# Fitting a nanobody to a lipocalin-like domain

The chemical problem at this site was how to hold a largely nonpolar surface, spread over strands and loops, with exposed backbone groups and charged side chains at its edges. The target was a lipocalin-like domain-containing protein from Gemmatimonadota, and the binder was a 124-residue nanobody. All structures and binding changes here were computed, and none was measured.

Target sequence, possibly one domain of the protein: MRRYVAALALSALSALACAKKEQPAADSAAMAPAPAAMTDADFSGTWTGMAKLAGTDSVIAHWTQVCGGGTCLGTSVEAPDTVKSTYAIEADSSHGVTSPYVDKAMGGARVVDHWIARVSGGTVQGHGWFVLADKPDSVVARYTFEGTRK

Starting nanobody: QVQLQESGGGLVQAGGSLRLSCAASGRTSSIKIMGWFRQAPGKEREFVAAVNLRGGSTYYADSVKGRFTISRDNAKNTVFLQMNSLKPEDTAVYYCAGTKAKFFVISEELYSYWGKGTQVTVSS

This is the structural model for those sequences.
Amino acid sequence: MRRYVAALALSALSALACAKKEQPAADSAAMAPAPAAMTDADFSGTWTGMAKLAGTDSVIAHWTQVCGGGTCLGTSVEAPDTVKSTYAIEADSSHGVTSPYVDKAMGGARVVDHWIARVSGGTVQGHGWFVLADKPDSVVARYTFEGTRK
Amino acid sequence: QVQLQESGGGLVQAGGSLRLSCAASGRTSSIKIMGWFRQAPGKEREFVAAVNLRGGSTYYADSVKGRFTISRDNAKNTVFLQMNSLKPEDTAVYYCAGTKAKFFVISEELYSYWGKGTQVTVSS
């Protein structure tokens, strides 16, 4: 079942050891350890930061997010109503989506916000995009963001 | 009760330039950002450029960066699109539009105010 690539192959000795105790080789170039997956504990907490319109230095939001257990509650100076999002952690990133909401910074448009976030060392960064709530193919803006744990 | 009126369209050879103008009149105080969309035959209308009327920051579609410049004259409620290095693929009806959004948005559904459009034709 799990043997493909051994390695890779080398070491027969199955057990080499320290190597993690147990892996053949499969196969070809030297293998680096996989990056550790992000956990909910890594993502949980209160974060503050900024978002910029993608490809520019134009700040579009000064946001705060309180996250944990698959949900975030967010607000921003520009759109101060609290907005709930749900997220799932996949490998090294968190993928979130809000419930539909009316965004005052977008002239009262009803939107859904999608985001992908990665955390490292007390920082968070990523990108996202807004769509119209009733036309999910209609991207209205794309942004990047960065922030820190509060 | 906002009216947007475009002018400056026409026929130009590839490599040439045109300058479009859009005059806004009526109750314009809710407009925070003005910009331009274009629609080529058989295509959806697409975002071209916008200017934030407060502060003057600008935002461009990738296909026009470096060739088009948007600017404003707030005293005259007018926005301009200087189009340089025009290509046949720039041929379209160009529409002036205004939005209440406080940051740049690229979907036409967020623009509440529209002009009637002006034709730009770039010949090879």
């Amino acid at each position: 079942m799990r043997r493909y690539v051994a390695a890779l192959a080398l070491s027969a000795l199955s057990a080499l050891a320290c190597a993690k105790k147990e892996q053949p080789a499969a196969d070809s170039a030297a293998m680096a350890p996989a990056p550790a997956a992000m956990t909910d504990a890594d993502f949980s907490g209160t974060w503050t930061g900024m978002a910029k319109l993608a490809g520019t230095d134009s700040v579009i939001a000064h946001w705060t997010q309180v996250c944990g257990g698959g949900t975030c509650l967010g607000t921003s100076v520009e759109a101060p109503d609290t907005v709930k999002s749900t997220y799932a952690i996949e490998a090294d990133s968190s993928h979130g989506v809000t419930s539909p909401y009316v965004d005052k910074a977008m002239g009262g448009a009803r939107v859904v916000d999608h985001w992908i976030a990665r955390v490292s060392g007390g920082t968070v960064q990523g990108h996202g995009w807004f769509v119209l709530a009733d036309k999910p193919d209609s991207v209205v803006a794309r942004y990047t963001f960065e922030g820190t744990r509060k | 009760q906002v009216q947007l009126q475009e002018s400056g369209g026409g026929l130009v050879q590839a490599g040439g330039s045109l300058r479009l103008s859009c005059a806004a009149s009526g109750r314009t105080s809710s407009i925070k950002i003005m910009g331009w969309f274009r629609q080529a035959p058989g295509k959806e209308r697409e975002f071209v450029a916008a200017v934030n009327l407060r502060g003057g920051s600008t935002y461009y579609a990738d296909s026009v960066k470096g060739r088009f410049t948007i600017s404003r004259d707030n005293a005259k409620n007018t926005v301009f699109l200087q189009m340089n290095s025009l290509k046949p693929e720039d041929t379209a009806v160009y529409y002036c539009a205004g939005t209440k959004a406080k940051f740049f948005v690229i979907s036409e559904e967020l623009y509440s105010y529209w002009g009637k459009g002006t034709q730009v034709t770039v010949s090879s």

Numbering runs sequentially along each chain, with no antibody scheme, and every mutation was made in the binder.

The starting design bound mostly through CDR3 in the model. Its Ala101, Phe103 and Leu110 gathered around the target's Met106, while its Lys102 and Ile106 formed backbone hydrogen bonds with the target's Ala105 and Val140, respectively. Binder Glu109 paired with target Lys135. To one side, binder Phe104 and the CDR2 residue Tyr59 rested on target Leu53.

## CDR3 around the target's Ala105 and Met106

Round 1 combined Lys102Ser and Phe103Tyr, and predicted affinity diminished versus the running best, then the starting design. Lys102 had lain against target Ala105, and Phe103 against target Ile60, Ala105 and Met106. The variant could not be placed reliably, so its contacts were unknown. A hydroxyl may have been unwelcome in that nonpolar patch, but the loss of the lysine could equally have been responsible.

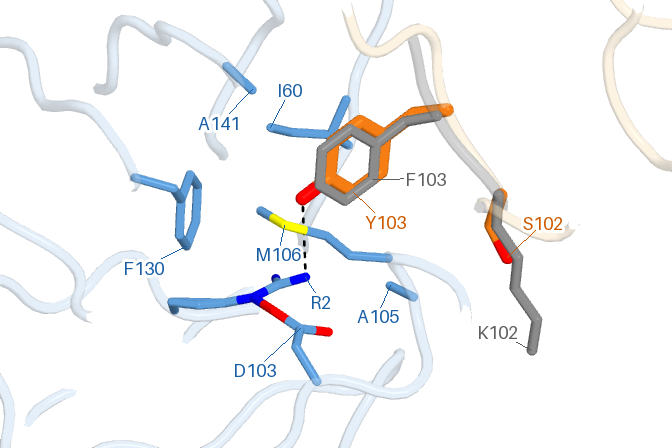
Lys102Ser and Phe103Tyr near target Ile60, Ala105 and Met106, with old side chains in gray, new ones in orange and target residues in blue. Each close-up shows one of several predicted models, with close polar atoms joined by dashes; the text counts only contacts that most of the models share.

Round 2 tried Lys102Arg, which seemed to leave predicted complex formation about unchanged. Arginine, also long and positively charged, kept both the backbone hydrogen bond and the packing with target Ala105. The starting design remained the running best.

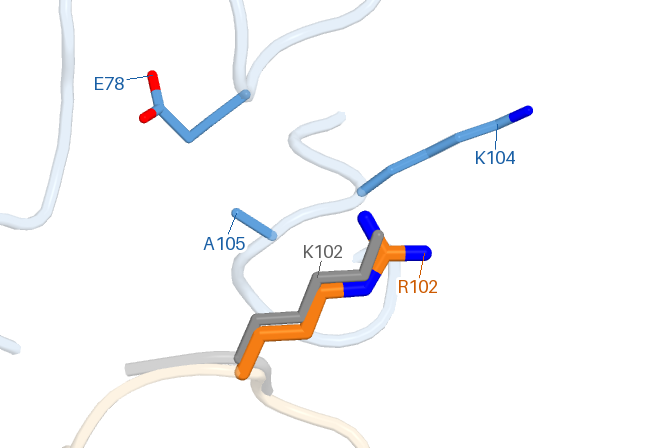
Lys102Arg beside target Glu78, Lys104 and Ala105.

With Leu110Val in round 3, the predicted affinity rose. Leucine had reached target Met106, Ala109, Leu132 and Val140, whereas valine touched only Val140. Elsewhere, binder Val105 gained packing on target Val140, and binder Glu109 came near the like-charged target Asp134. The shorter side chain perhaps let the loop settle better, though the contacts alone did not explain the gain. Val110 was carried forward.

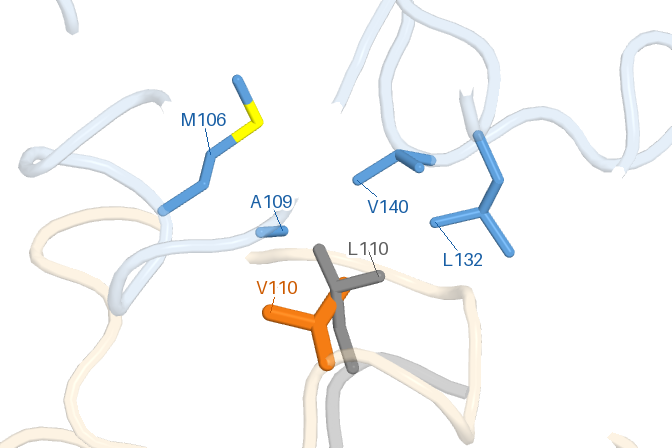
Leu110Val among target Met106, Ala109, Leu132 and Val140.

Round 4 repeated Lys102Arg, now alongside Val110, and the model made this variant probably the stronger binder versus the running best. Its contacts with target Ala105 were the same as lysine's and offered no explanation. The difference from round 2 suggested that the effect depended on the rest of the loop. Arg102 was kept.

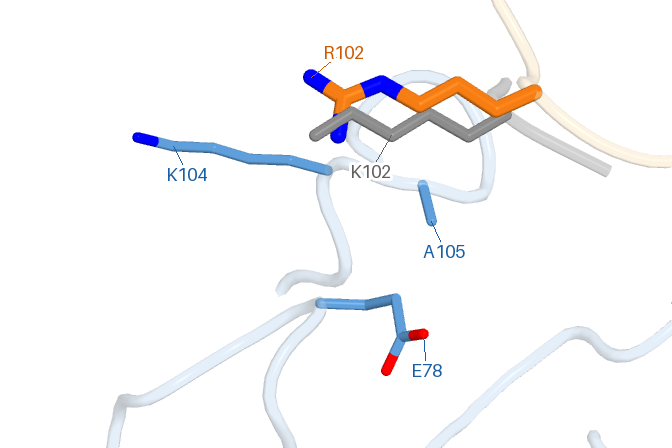
Lys102Arg in the Val110 design, with target Glu78, Lys104 and Ala105.

## The charged edge and the Val140 strand

Round 5 brought Asn52Glu, Gly55Ser and Glu109Asp together, and the variant seemed, in prediction, to bind more strongly than the running best. Positions 52 and 55, in CDR2, had no lasting target contact before or after. Asp109 kept the salt bridge to target Lys135 and the packing on target Leu132, although it no longer packed against the lysine. Binder Lys100 also gained contact with target Gly107. The shorter acid may have suited this edge, but no single mutation could be credited. All three were carried forward.

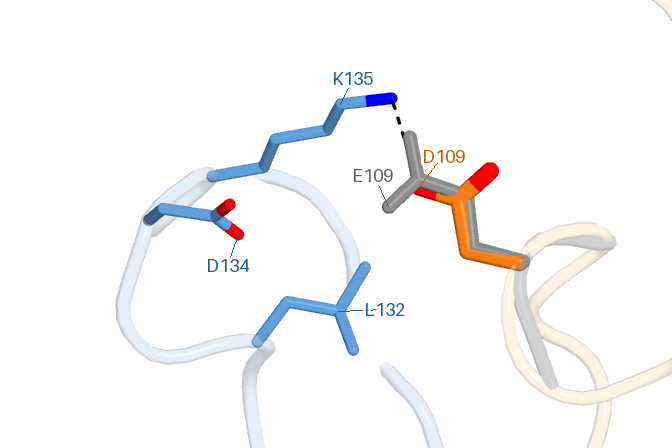
Glu109Asp near target Leu132, Asp134 and Lys135.

Round 6 tested Ile106Thr, and predicted affinity diminished sharply. Isoleucine had packed on target Val139 while its backbone bonded to target Val140; threonine only grazed Val140. The binder also lost Val105's packing on target Val140 and Ser107's hydrogen bond to target Ser138. Threonine is branched like isoleucine but smaller and polar, so the well-fitted nonpolar side chain had probably held this whole stretch in place.

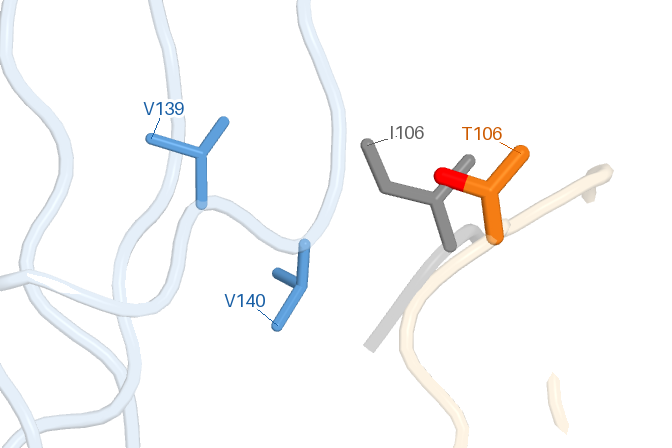
Ile106Thr against target Val139 and Val140.

In round 7, Val110Asn seemed to strongly disfavor complex formation in the model. Asparagine still touched target Val140 and added a hydrogen bond to the backbone of target Met106, while binder Lys100 lost target Gly107. Burying an amide means stripping away its water, and the new bond probably did not repay that cost in such greasy surroundings.

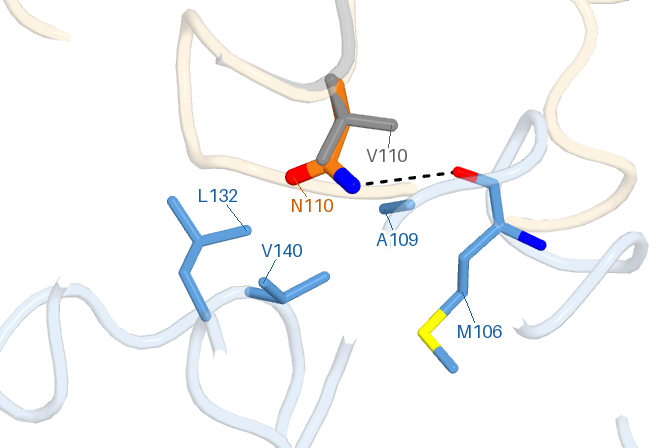
Val110Asn among target Met106, Ala109, Leu132 and Val140.

## CDR2 and the body of CDR3

With Tyr59Asp in round 8, the computed affinity fell. The tyrosine had covered target Leu53 and Thr56, but aspartate made no persistent contact, and binder Ile106 lost its packing on target Val139. A short, charged side chain was presumably a poor partner for the leucine.

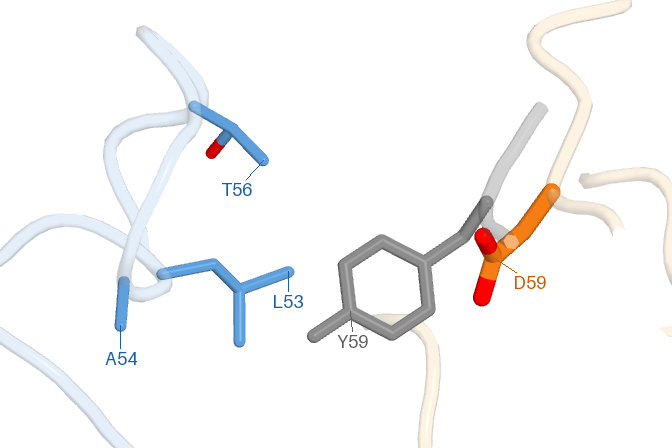
Tyr59Asp beside target Leu53, Ala54 and Thr56.

Round 9 introduced Arg102Trp, probably a much weaker binder than the running best according to the model. Tryptophan preserved the backbone bond and packing with target Ala105, but binder Lys100 left target Gly107. The rigid ring may have disturbed the loop, or the positive charge may have been missed.

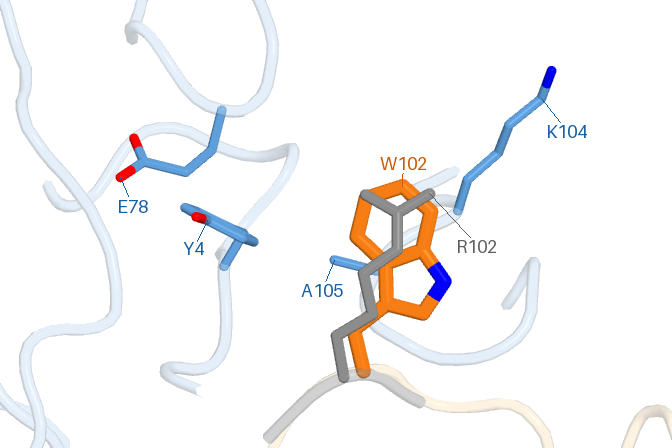
Arg102Trp with target Tyr4, Glu78, Lys104 and Ala105.

Round 10 restored three starting residues through Glu52Asn, Arg102Lys and Val110Leu, and the variant was predicted to bind far less strongly. Position 52 stayed without a regular partner, and position 102 kept its hold on target Ala105. Leucine touched target Ala109 as well as Val140, but binder Val105 and Ile106 lost their packing on target Val140 and Val139, respectively. This fitted the idea that leucine crowded the loop, without isolating it as the cause.

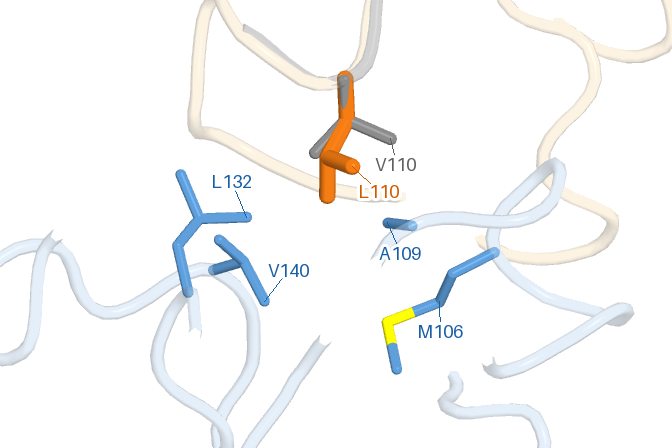
Val110Leu among target Met106, Ala109, Leu132 and Val140, with the old binder laid onto the new pose.

Round 11 tested Arg102Tyr, and predicted affinity diminished greatly. As with tryptophan, the contacts with target Ala105 survived while binder Lys100 lost target Gly107. Both aromatic results suggested that this position needed more than its backbone bond, perhaps flexibility or positive charge.

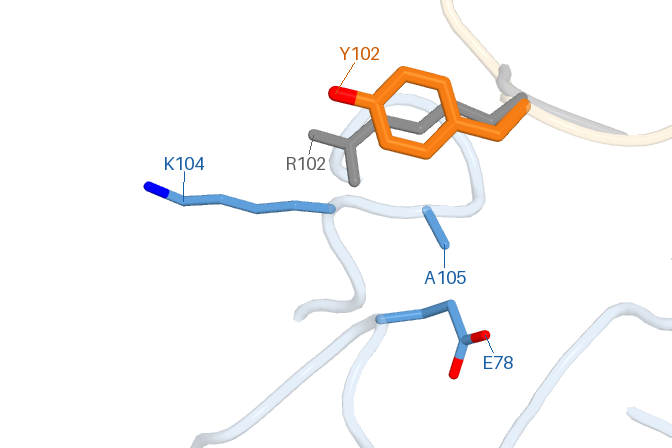
Arg102Tyr beside target Glu78, Lys104 and Ala105.

In round 12, Ile106Met seemed to heavily disfavor modelled complex formation. Isoleucine had engaged target Val139 and Val140, whereas the methionine variant had no dependable pose. Methionine is nonpolar but unbranched and flexible. Taken with the threonine result, this suggested that both shape and hydrophobicity mattered, consistent with isoleucine's liking for an extended backbone.

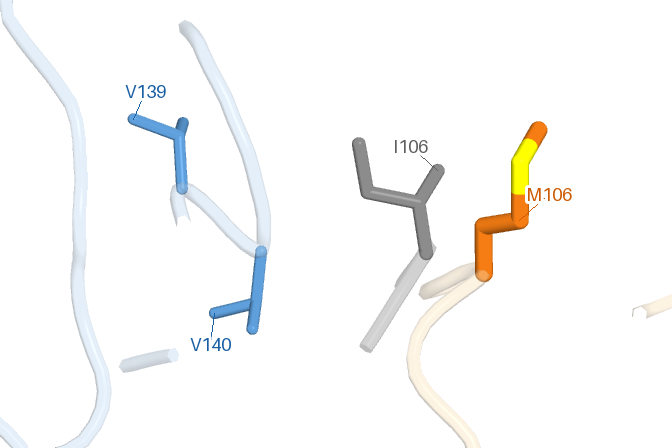
Ile106Met near target Val139 and Val140.

With Ala101Ser and Arg102Val in round 13, the predicted affinity fell steeply. The original pair had rested on target Met106 and Ala105, and the variant's placement was too uncertain to give new contacts. Either a hydroxyl beside the methionine or a short, uncharged residue at 102 could have been responsible.

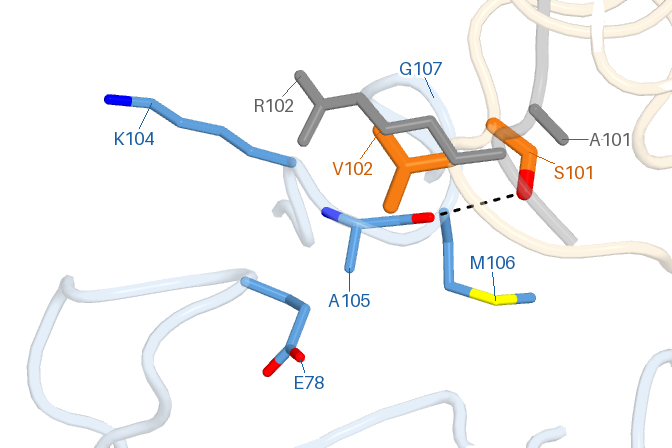
Ala101Ser and Arg102Val near target Glu78, Ala105, Met106 and Gly107.

## The Leu53 patch and the flanks of CDR3

Round 14 combined Phe104Asn, Asp109Thr and Val110Leu, giving what was expected to be a far weaker binder than the running best. No trustworthy pose emerged. The mutations removed the ring on target Leu53, removed the acid paired with target Lys135, and enlarged the residue on target Val140. Any of these could have contributed.

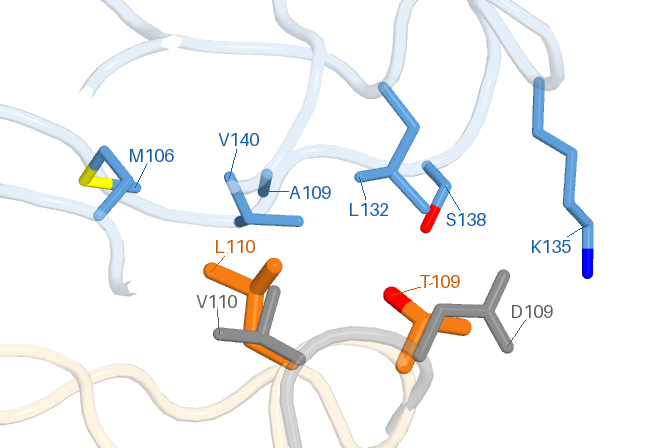
Asp109Thr and Val110Leu near target Met106, Leu132, Lys135 and Val140.

The round 15 variant, with Met34Thr, Arg102Lys and Val110Leu, seemed to bind much less strongly in the model. Position 34, in CDR1, had no stable target contact in either form. Lysine kept the contacts with target Ala105, and leucine added target Ala109 to Val140. These contacts did not explain the drop, although the same pair of reversions had appeared in round 10.

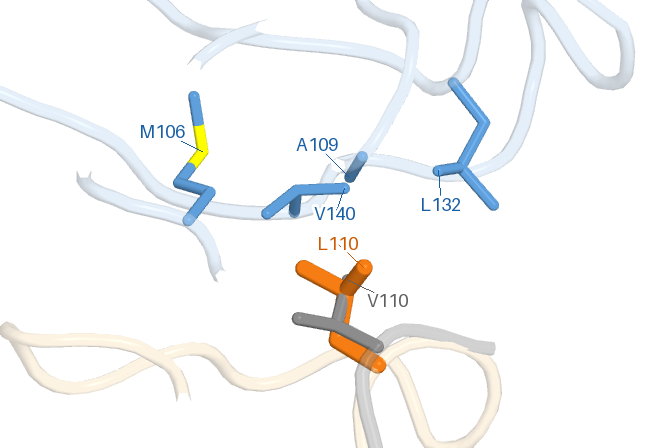
Val110Leu with target Met106, Ala109, Leu132 and Val140.

Round 16 paired Tyr59Leu with Phe104Ile, and predicted affinity improved over the running best. Both rings had packed on target Leu53. Their replacements made only light contact, Leu59 with target Ala54 and Thr56, and Ile104 with target Leu53 and Ala141. Binder Phe103 now reached target Leu53, while binder Val110 lost its packing on target Val140. Smaller nonpolar neighbors may have made room for Phe103, though neither mutation was tested alone. Both were carried forward.

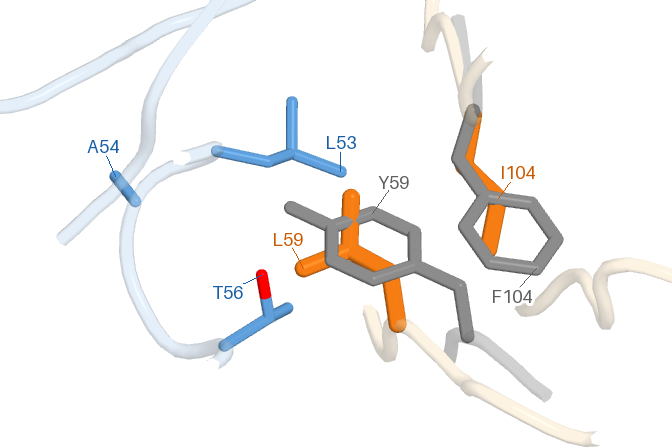
Tyr59Leu and Phe104Ile beside target Leu53, Ala54 and Thr56.

In round 17, Ala101Gly with Ser107Arg was predicted to strongly disfavor complex formation. Alanine had touched target Met106, and serine had bonded to target Ser138 and packed on target Val140. The model found no convincing placement for the variant. Glycine may have loosened the loop, or arginine may have been too bulky for the serine's spot.

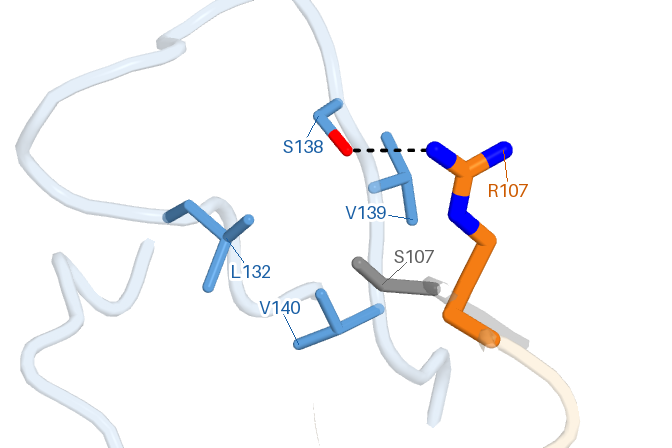
Ser107Arg near target Leu132, Ser138, Val139 and Val140.

## What the target wants from a binder

The best design overall came from round 16 and carried Asn52Glu, Gly55Ser, Tyr59Leu, Lys102Arg, Phe104Ile, Glu109Asp and Leu110Val. It was predicted to bind far better than the start, with a confidently modelled interface in which binder Glu52 also hydrogen-bonded to target Ser58.

Its sequence: QVQLQESGGGLVQAGGSLRLSCAASGRTSSIKIMGWFRQAPGKEREFVAAVELRSGSTLYADSVKGRFTISRDNAKNTVFLQMNSLKPEDTAVYYCAGTKARFIVISEDVYSYWGKGTQVTVSS

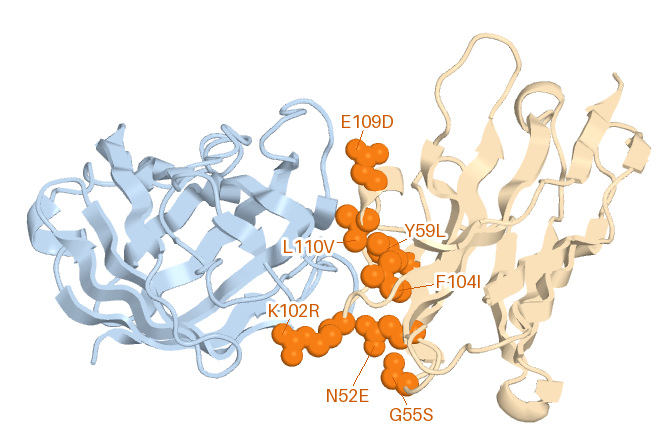
The final complex, with the target in pale blue, the binder in pale orange and side chains differing from the start as orange spheres.

The predictions favored a CDR3 held by backbone hydrogen bonds from binder positions 102 and 106 to target Ala105 and Val140. Position 102 did best with long, positively charged arginine, and position 106 with branched, nonpolar isoleucine. Between them, binder Phe103 covered target Tyr4, Leu53, Ile60, Ala105 and Met106, and binder Val105 lay on target Val140.

Around that core, the predictions favored compact nonpolar side chains: valine at binder position 110 and, as a pair, leucine at 59 with isoleucine at 104. The best design also kept Ala101 on target Met106, Ser107 bonded to target Ser138, and an acid at 109 facing target Lys135, although these positions were only varied in combinations.

The changes to avoid, on these predictions, were aromatics at binder position 102, threonine or methionine at 106, aspartate at 59, and asparagine or a return to leucine at 110. How the whole loop fitted appeared to matter more than how much of the target any one side chain touched.